Student: The target is peptidyl-prolyl cis-trans isomerase C from Poriferisphaera corsica: MARAVASHILVSTEAEALELKKEIDAGVSSFADLAKQKSQCPSGRAGGSLGEFGQGDMVPEFDAVVFGDIELGKVSEPVKTQFGYHLLIVEKRIG

The starting nanobody, numbered sequentially along its chain, is: QVQLQESGGGLVQAGGSLRLSCAASERLDSDYIMGWFRQGPGKEREFAAAISWYRGSTYYADSVKGRFTISRDNDKNTVYLQMNSLKPDDTAVYYCAAGRMYPPLGGIRPDQFTYWGQGTQVTVSS

Predicted structure:
């Protein structure tokens, strides 16, 4: 059963997610600092860390990106879920 | 042991409004999400609306977006569901629920919630 370690930032709009992604990609702000400042998820207190989880543990849209082809360490495009828009980073995939 | 007490259900004509309240017997920490599920005749219990104690973000099922508004009163450990433009399809028992949730983990499903109210009937007549 596949597993992953990942982090995310949850915001309400795609526009806000894209703005945060630009800041991170440009090196202006760190992913962890923006998670603490902006994320609507309590994981933001820990820089957005979700720890280790199994394939299927997350909602389908998020799961598909984590266990898809995204390069480790790369900040995703905004991922829409029932909760809003996520930026995510996969730190590793196991198994 | 957290107890949830709903109020505000009843009978209303289509197009009308109702406001549900749900009070928790104890202060919930900021990691809780609190809101409503509903179960219509012959259907599974489905998510309707929820609000996070962490920064107050709100979540809605597509079927209620724009018509229902969830809010909270932190001092009273209470959430409110304002239901406007009600339709017969909104007829259901509405259950208040609270659970520890970290989006996107687990989704918003009944089995993710620890505390439940007894339910309040909302009936929308044509």
């Amino acid at each position: 059963m596949a597993r992953a370690v990942a982090s995310h930032i949850l915001v309400s709009t795609e526009a806000e997610a894209l703005e945060l992604k630009k800041e991170i990609d440009a090196g202006v702000s760190s992913f962890a600092d923006l998670a603490k400042q902006k994320s609507q998820c309590p994981s933001g207190r820990a820089g957005g860390s979700l720890g280790e989880f199994g394939q299927g543990d997350m909602v389908p849209e998020f799961d598909a990106v984590v266990f898809g082809d995204i390069e480790l360490g790369k900040v995703s495009e905004p991922v829409k879920t029932q909760f809003g828009y996520h930026l995510l980073i996969v730190e590793k995939r196991i198994g | 042991q957290v107890q949830l007490q709903e109020s505000g259900g009843g009978l209303v004509q289509a197009g009308g409004s109702l406001r549900l309240s749900c009070a928790a017997s104890e202060r919930l920490d900021s990691d809780y999400i609190m809101g409503w599920f509903r179960q219509g005749p012959g259907k599974e219990r489905e998510f309707a609306a929820a609000i996070s104690w962490y920064r107050g973000s709100t979540y809605y099922a597509d079927s209620v977006k724009g018509r229902f508004t969830i809010s909270r009163d932190n001092d009273k450990n209470t959430v409110y569901l304002q239901m406007n433009s009600l339709k017969p399809d909104d007829t259901a028992v509405y259950y208040c629920a609270a659970g520890r949730m970290y989006p996107p983990l687990g989704g918003i499903r009944p089995d993710q919630f620890t505390y439940w109210g007894q339910g309040t009937q909302v009936t929308v007549s044509s």

All structures and binding effects here are computed, not measured.

Say we engineer Tyr59Leu into the binder's CDR2, where the tyrosine rests against target Phe83. Gain, loss, or no real change in binding?

Tutor: A predicted loss. Leucine still reaches Phe83, and binder Arg55 adds a hydrogen bond to the target's Gln37 backbone, but an aromatic ring probably suits Phe83 better. Tyr59 stays.

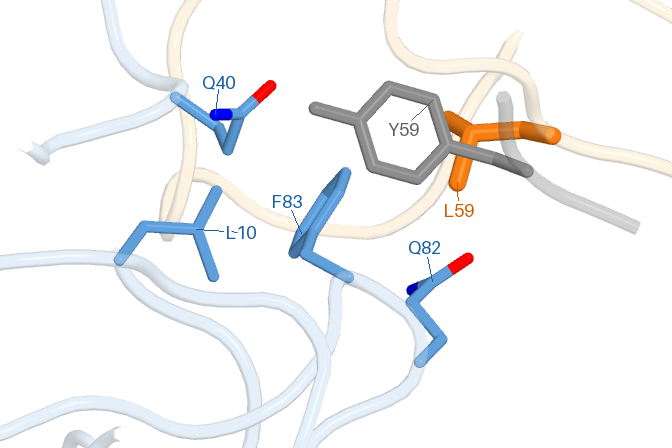
Tyr59Leu beside target Gln40 and Phe83, with the old side chain gray, the new one orange and target residues blue. These views use one predicted model apiece and draw its polar contacts as dashes; a bond that most other predictions lack is treated as absent in the text.

Student: In CDR3, Met101 only grazes target Pro42. Is binding lost with Met101Phe?

Tutor: No, it's predicted to rise. Phe101 lies against target Phe83, while binder Pro103 picks up target Cys41 and the Arg55 bond to Gln37 appears again. Pairing two aromatic rings plausibly buries more nonpolar surface. This becomes the current lead.

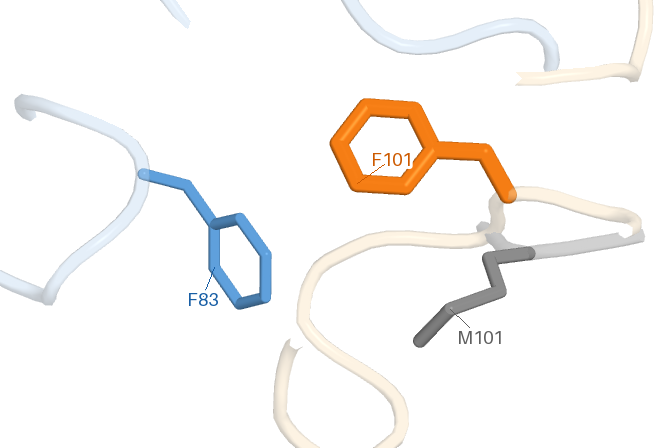
Met101Phe with target Phe83.

Student: Neither Tyr102 nor Gln112 in CDR3 touches the target consistently. Is a variant with Tyr102Arg and Gln112Arg likely to gain or lose affinity?

Tutor: Likely to gain, by prediction. Neither arginine makes a lasting contact, though binder Phe101 now meets target Pro42, and binder Ile108's backbone hydrogen-bonds to target Gln82. The benefit may be indirect and can't be assigned to either mutation. Both are carried forward.

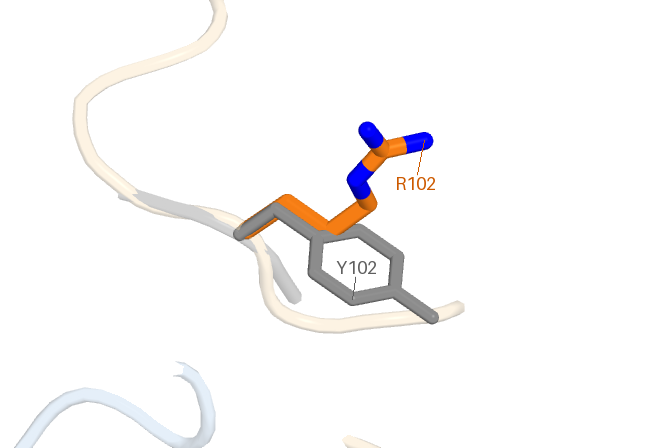
Tyr102Arg, with no target residue near enough to draw.

Student: Asp31 in CDR1 touches target Pro42 and forms a salt bridge with Arg45. Arg55 hydrogen-bonds to the target backbone at Lys36, Gln37 and Ser39. Is Asp31Trp with Arg55Trp an upgrade or a downgrade?

Tutor: A large predicted downgrade, with no reliable binding arrangement emerging. Tryptophan can neither supply aspartate's charge nor match arginine's several hydrogen-bond donors, so either mutation could be responsible.

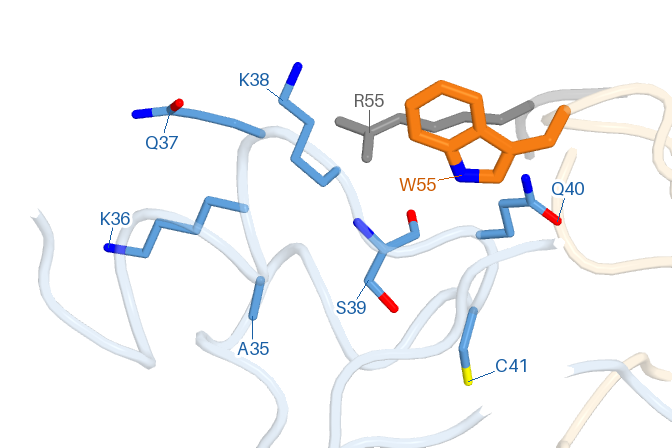
Arg55Trp beside target Lys36, Gln37 and Ser39.

Student: Ser57 in CDR2 contacts target Gln40. Pro103 sits against target Leu10, Cys41 and Phe83, its backbone hydrogen-bonded to His8. With Ser57Ala and Pro103Arg, would you call the binder stronger or weaker?

Tutor: Much weaker, as modelled. Ala57 still touches Gln40, but Arg103 trades all of proline's contacts for target Leu50 and Met58, and binder Asp31 and Phe101 leave Pro42. The loop may settle less well in this design, though the two mutations aren't separated.

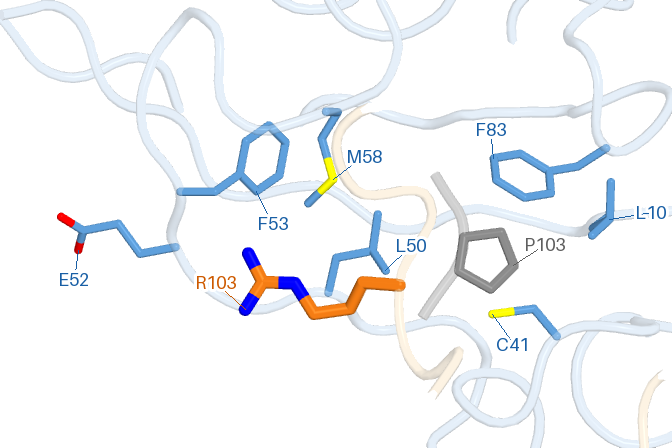
Pro103Arg among target Leu10, Cys41, Leu50, Met58 and Phe83.

Student: Asp31 has its contacts with target Pro42 and Arg45, and Gly106 in CDR3 makes a backbone-to-backbone hydrogen bond with target Asp57. Real talk, is Asp31Tyr plus Gly106Ile bad news for binding?

Tutor: Yes, predicted binding suffers badly. Tyr31 touches Pro42 and Arg45 but cannot form the salt bridge. Ile106 keeps the backbone bond and adds packing on target Asp57 and Met58. The lost charge pair or strain from replacing glycine could outweigh that.

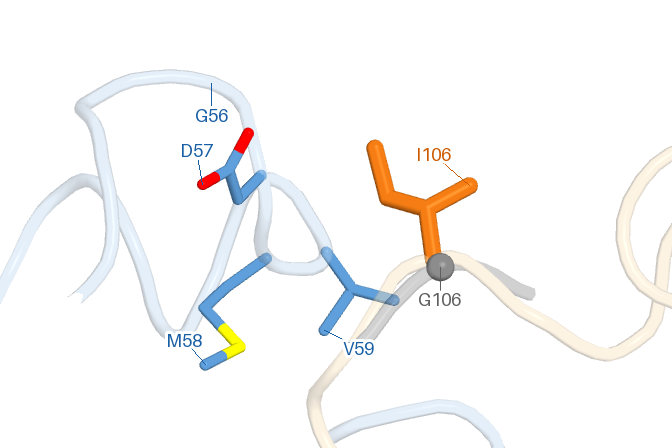
Gly106Ile beside target Asp57 and Met58.

Student: Say we make Pro103Val alone, where proline contacts target His8, Leu10, Cys41 and Phe83. Gain, loss, or no real change?

Tutor: A large computed loss. Valine retains the His8 hydrogen bond and Phe83 contact but gives up Leu10 and Cys41. In the current lead, proline's ring seems to fit that patch and may help shape the loop.

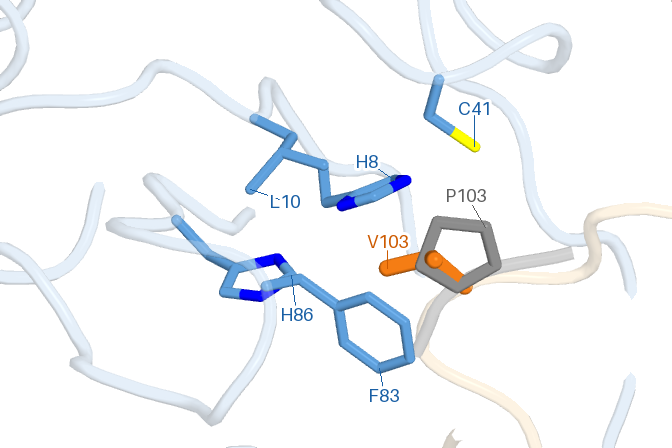
Pro103Val with target His8, Leu10, Cys41 and Phe83.

Student: Ser52 in CDR2 just brushes target Gln40, and Pro103 has those same four partners. Is binding lost with Ser52Asn and Pro103Tyr?

Tutor: Yes, it's predicted to decline steeply. Asn52 hydrogen-bonds to Gln40's backbone, and Tyr103 keeps proline's nonpolar contacts, but the His8 bond goes, as does binder Asp31's contact with target Pro42. An altered loop fit is possible, though Asn52 may share the blame.

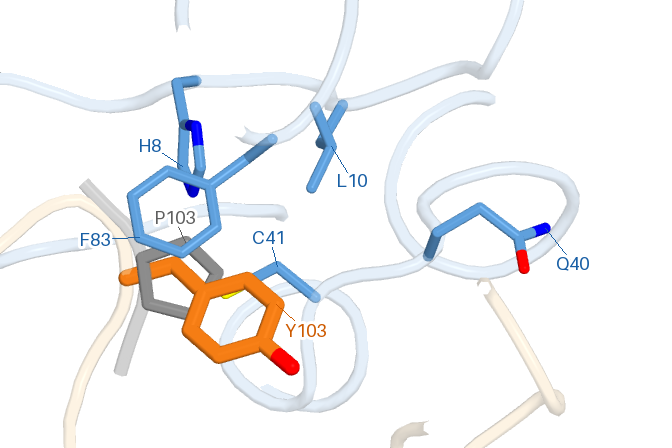
Pro103Tyr near target His8, Leu10, Cys41 and Phe83.

Student: Tyr54 in CDR2 lies across target Gln40, Cys41, Pro42 and Arg45. Assess whether Tyr54Arg is likely to gain or lose affinity.

Tutor: It's expected to lose affinity. Arg54 hydrogen-bonds to the target backbone at Ser39 and Cys41 and still touches Pro42. However, it gives up the ring's broad packing and brings a positive charge close to Arg45, probably at a cost.

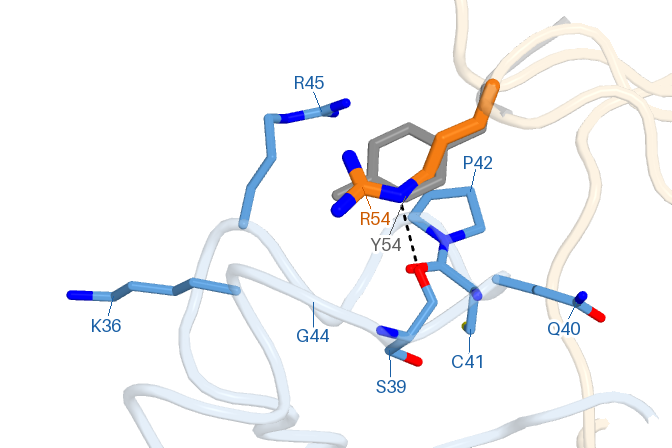
Tyr54Arg beside target Ser39, Cys41, Pro42 and Arg45.

Student: In CDR3, Pro104 nestles among target His8, Leu50, Met58, Phe62 and His86, with a backbone hydrogen bond to Val59. Ile108 contacts target Phe83, and its backbone bonds to Gln82. Is Pro104Ala with Ile108Leu an upgrade or a downgrade?

Tutor: A predicted upgrade. Ala104 keeps only Leu50, Phe62 and the Val59 bond, while Leu108 preserves isoleucine's contacts. Binder Pro103 loses its bond to target His8, and binder Leu105 and Gly106 let go of target Asp57. The contacts don't explain the gain, but this is now the current lead.

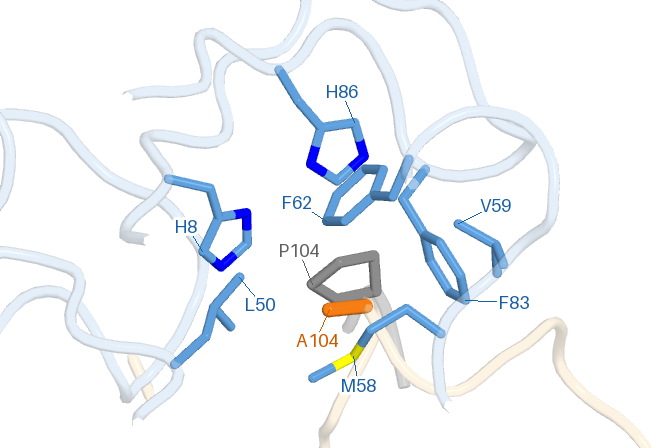
Pro104Ala among target His8, Leu50, Met58, Val59, Phe62 and His86.

Student: Ser52 skims target Gln40. Tyr54 covers target Gln40, Cys41, Pro42 and Arg45, and now hydrogen-bonds to Arg45's backbone. Would Ser52His with Tyr54Val make a stronger or weaker binder?

Tutor: Far weaker in the prediction, which finds no convincing way for it to dock. Valine lacks tyrosine's reach and hydroxyl, and histidine may crowd the space around position 52.

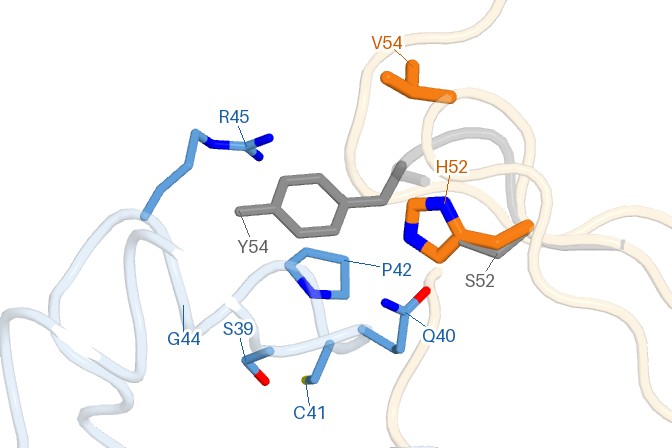
Tyr54Val and Ser52His laid onto the earlier design's pose, near target Gln40, Pro42 and Arg45.

Student: Tyr54 spans that same target stretch, and Tyr59 leans on target Phe83. Is Tyr54Arg with Tyr59Asp bad news?

Tutor: Yes, modelled binding drops sharply, and no trustworthy complex forms. Arg54 was already unfavorable alone in an earlier lead, and a charged aspartate is probably a poor neighbor for Phe83.

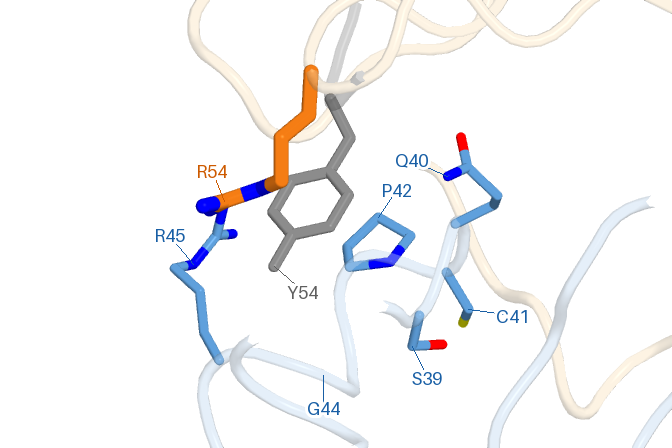
Tyr54Arg laid onto the earlier design's pose, near target Gln40, Pro42 and Arg45.

Student: Say we introduce Ser52Glu and Tyr59His, giving up serine's light touch on target Gln40 and tyrosine's packing on target Phe83. Gain, loss, or no real change?

Tutor: A large predicted loss. His59 still meets Phe83, which Glu52 only grazes. Binder Arg55 abandons target Lys36 and Gln37 for Gln40 and Phe83, and binder Tyr54 stops packing on target Arg45. The pair seems to disturb CDR2's placement.

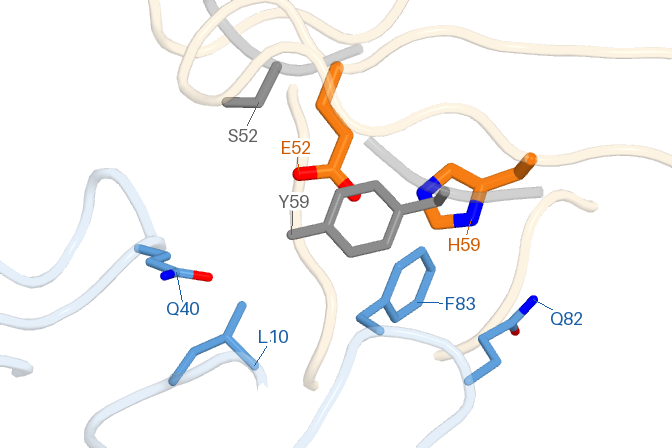
Tyr59His and Ser52Glu near target Gln40 and Phe83.

Student: Tyr59 contacts target Phe83, and Leu105 in CDR3 contacts target Met58. Is binding lost with Tyr59Met and Leu105Met?

Tutor: Yes, computed binding declines. Both methionines keep those partners, and binder Phe101 and Leu108 even add packing on target Leu10 and Gln82, respectively. Losing the ring at 59 would fit the Tyr59Leu result, but Met105 may contribute.

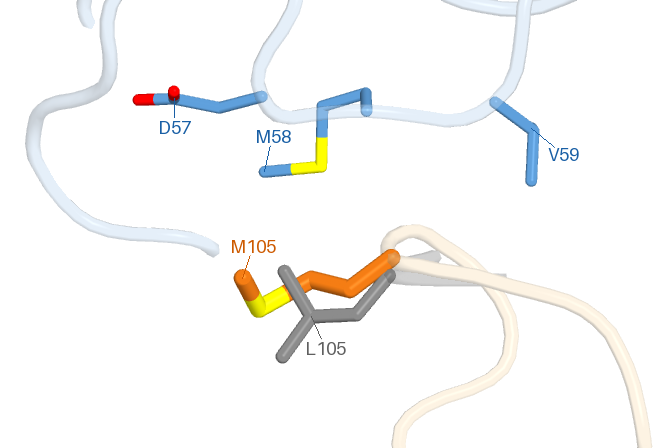
Leu105Met beside target Asp57, Met58 and Val59.

Student: Tyr54 sits on target Gln40, Cys41, Pro42 and Arg45, and binder Ser57 also touches Gln40. Is Tyr54Ser with Ser57Asp likely to gain or lose affinity?

Tutor: Likely to lose it, according to the prediction. Asp57 stays on Gln40, but Ser54 holds no stable contact. Binder Arg55 loses all three bonds to the target backbone, and new Gln40 contacts from Arg55 and Tyr59 apparently don't compensate.

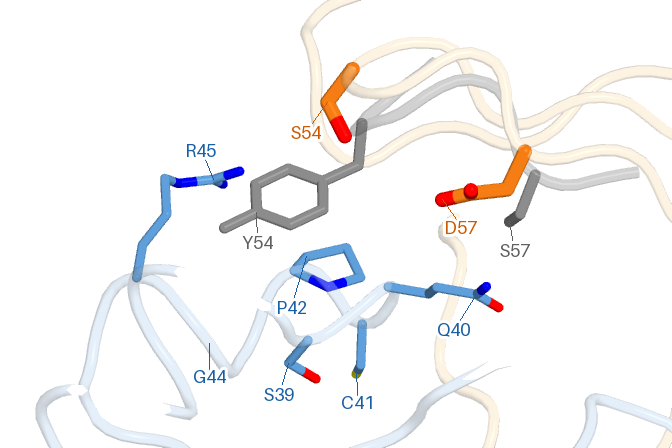
Tyr54Ser and Ser57Asp near target Gln40, Pro42 and Arg45.

Student: Ser30 in CDR1 hydrogen-bonds to target Arg45, and Pro103 rests on target Leu10, Cys41 and Phe83. Is Ser30Asp with Pro103Arg an upgrade or a downgrade?

Tutor: An upgrade, as modelled, and both are kept. Asp30 only brushes target Pro42 and Arg45, and Arg103 has no consistent partner. CDR3 appears to rearrange: Phe101 takes over target Leu10 and Cys41, Arg102 hydrogen-bonds to the target's Leu50 backbone, and Ala104 releases Leu50 and Val59. Pro103Arg fared poorly alongside Ser57Ala, so its effect may depend on context, including Ala104 next door. Neither mutation can take the credit alone.

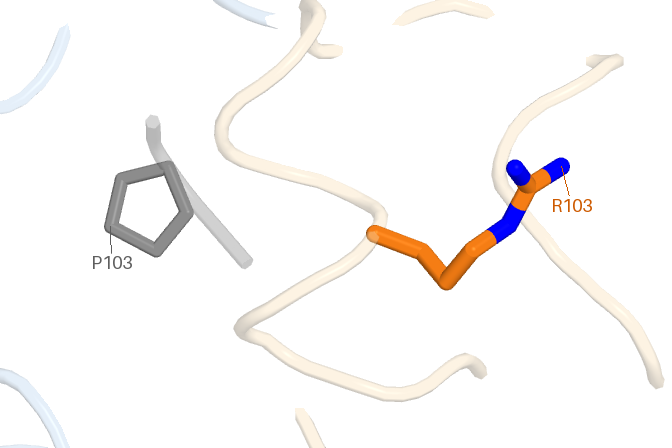
Pro103Arg with the old binder laid onto the new pose and no target residue near enough to draw.

Student: Which design is best overall?

Tutor: That last variant, which is predicted to bind far better than the start, with a confidently modelled interface. It carries Ser30Asp, Met101Phe, Tyr102Arg, Pro103Arg, Pro104Ala, Ile108Leu and Gln112Arg: QVQLQESGGGLVQAGGSLRLSCAASERLDDDYIMGWFRQGPGKEREFAAAISWYRGSTYYADSVKGRFTISRDNDKNTVYLQMNSLKPDDTAVYYCAAGRFRRALGGLRPDRFTYWGQGTQVTVSS

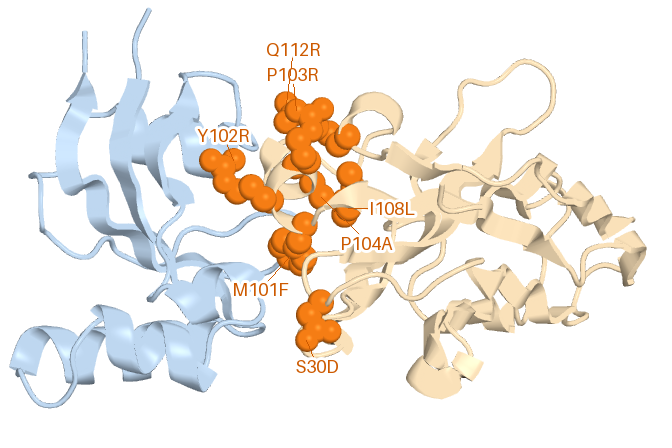
The final complex, with the target pale blue, the binder pale orange and side chains that differ from the start as orange spheres.

Student: So what does this target want from a binder?

Tutor: The predictions favor aromatic and nonpolar side chains around target Phe83. The binder supplies Tyr59, Leu108 and Phe101, which also covers target Leu10, Cys41 and Pro42. Binder Leu105 joins them, touching target His8 and Met58 and bonding backbone to backbone with Val59.

Around the target's Lys36 to Arg45 stretch, they favor a broad ring at binder position 54, arginine at 55 to hydrogen-bond with the backbone, and an acidic residue at 31 to pair with Arg45. Binder Arg102 and Arg112 end up bonding to the target backbone at Leu50 and Asp57, respectively. Of these preferences, only Tyr54, Tyr59 and Phe101 are backed by single mutations.

The predictions argue against replacing either CDR2 tyrosine, putting positive charge beside target Arg45, and enlarging binder Ser52, although that was only tried in pairs. Binder position 103 is best judged together with the rest of its loop, and extra contacts alone are no guarantee of better predicted binding.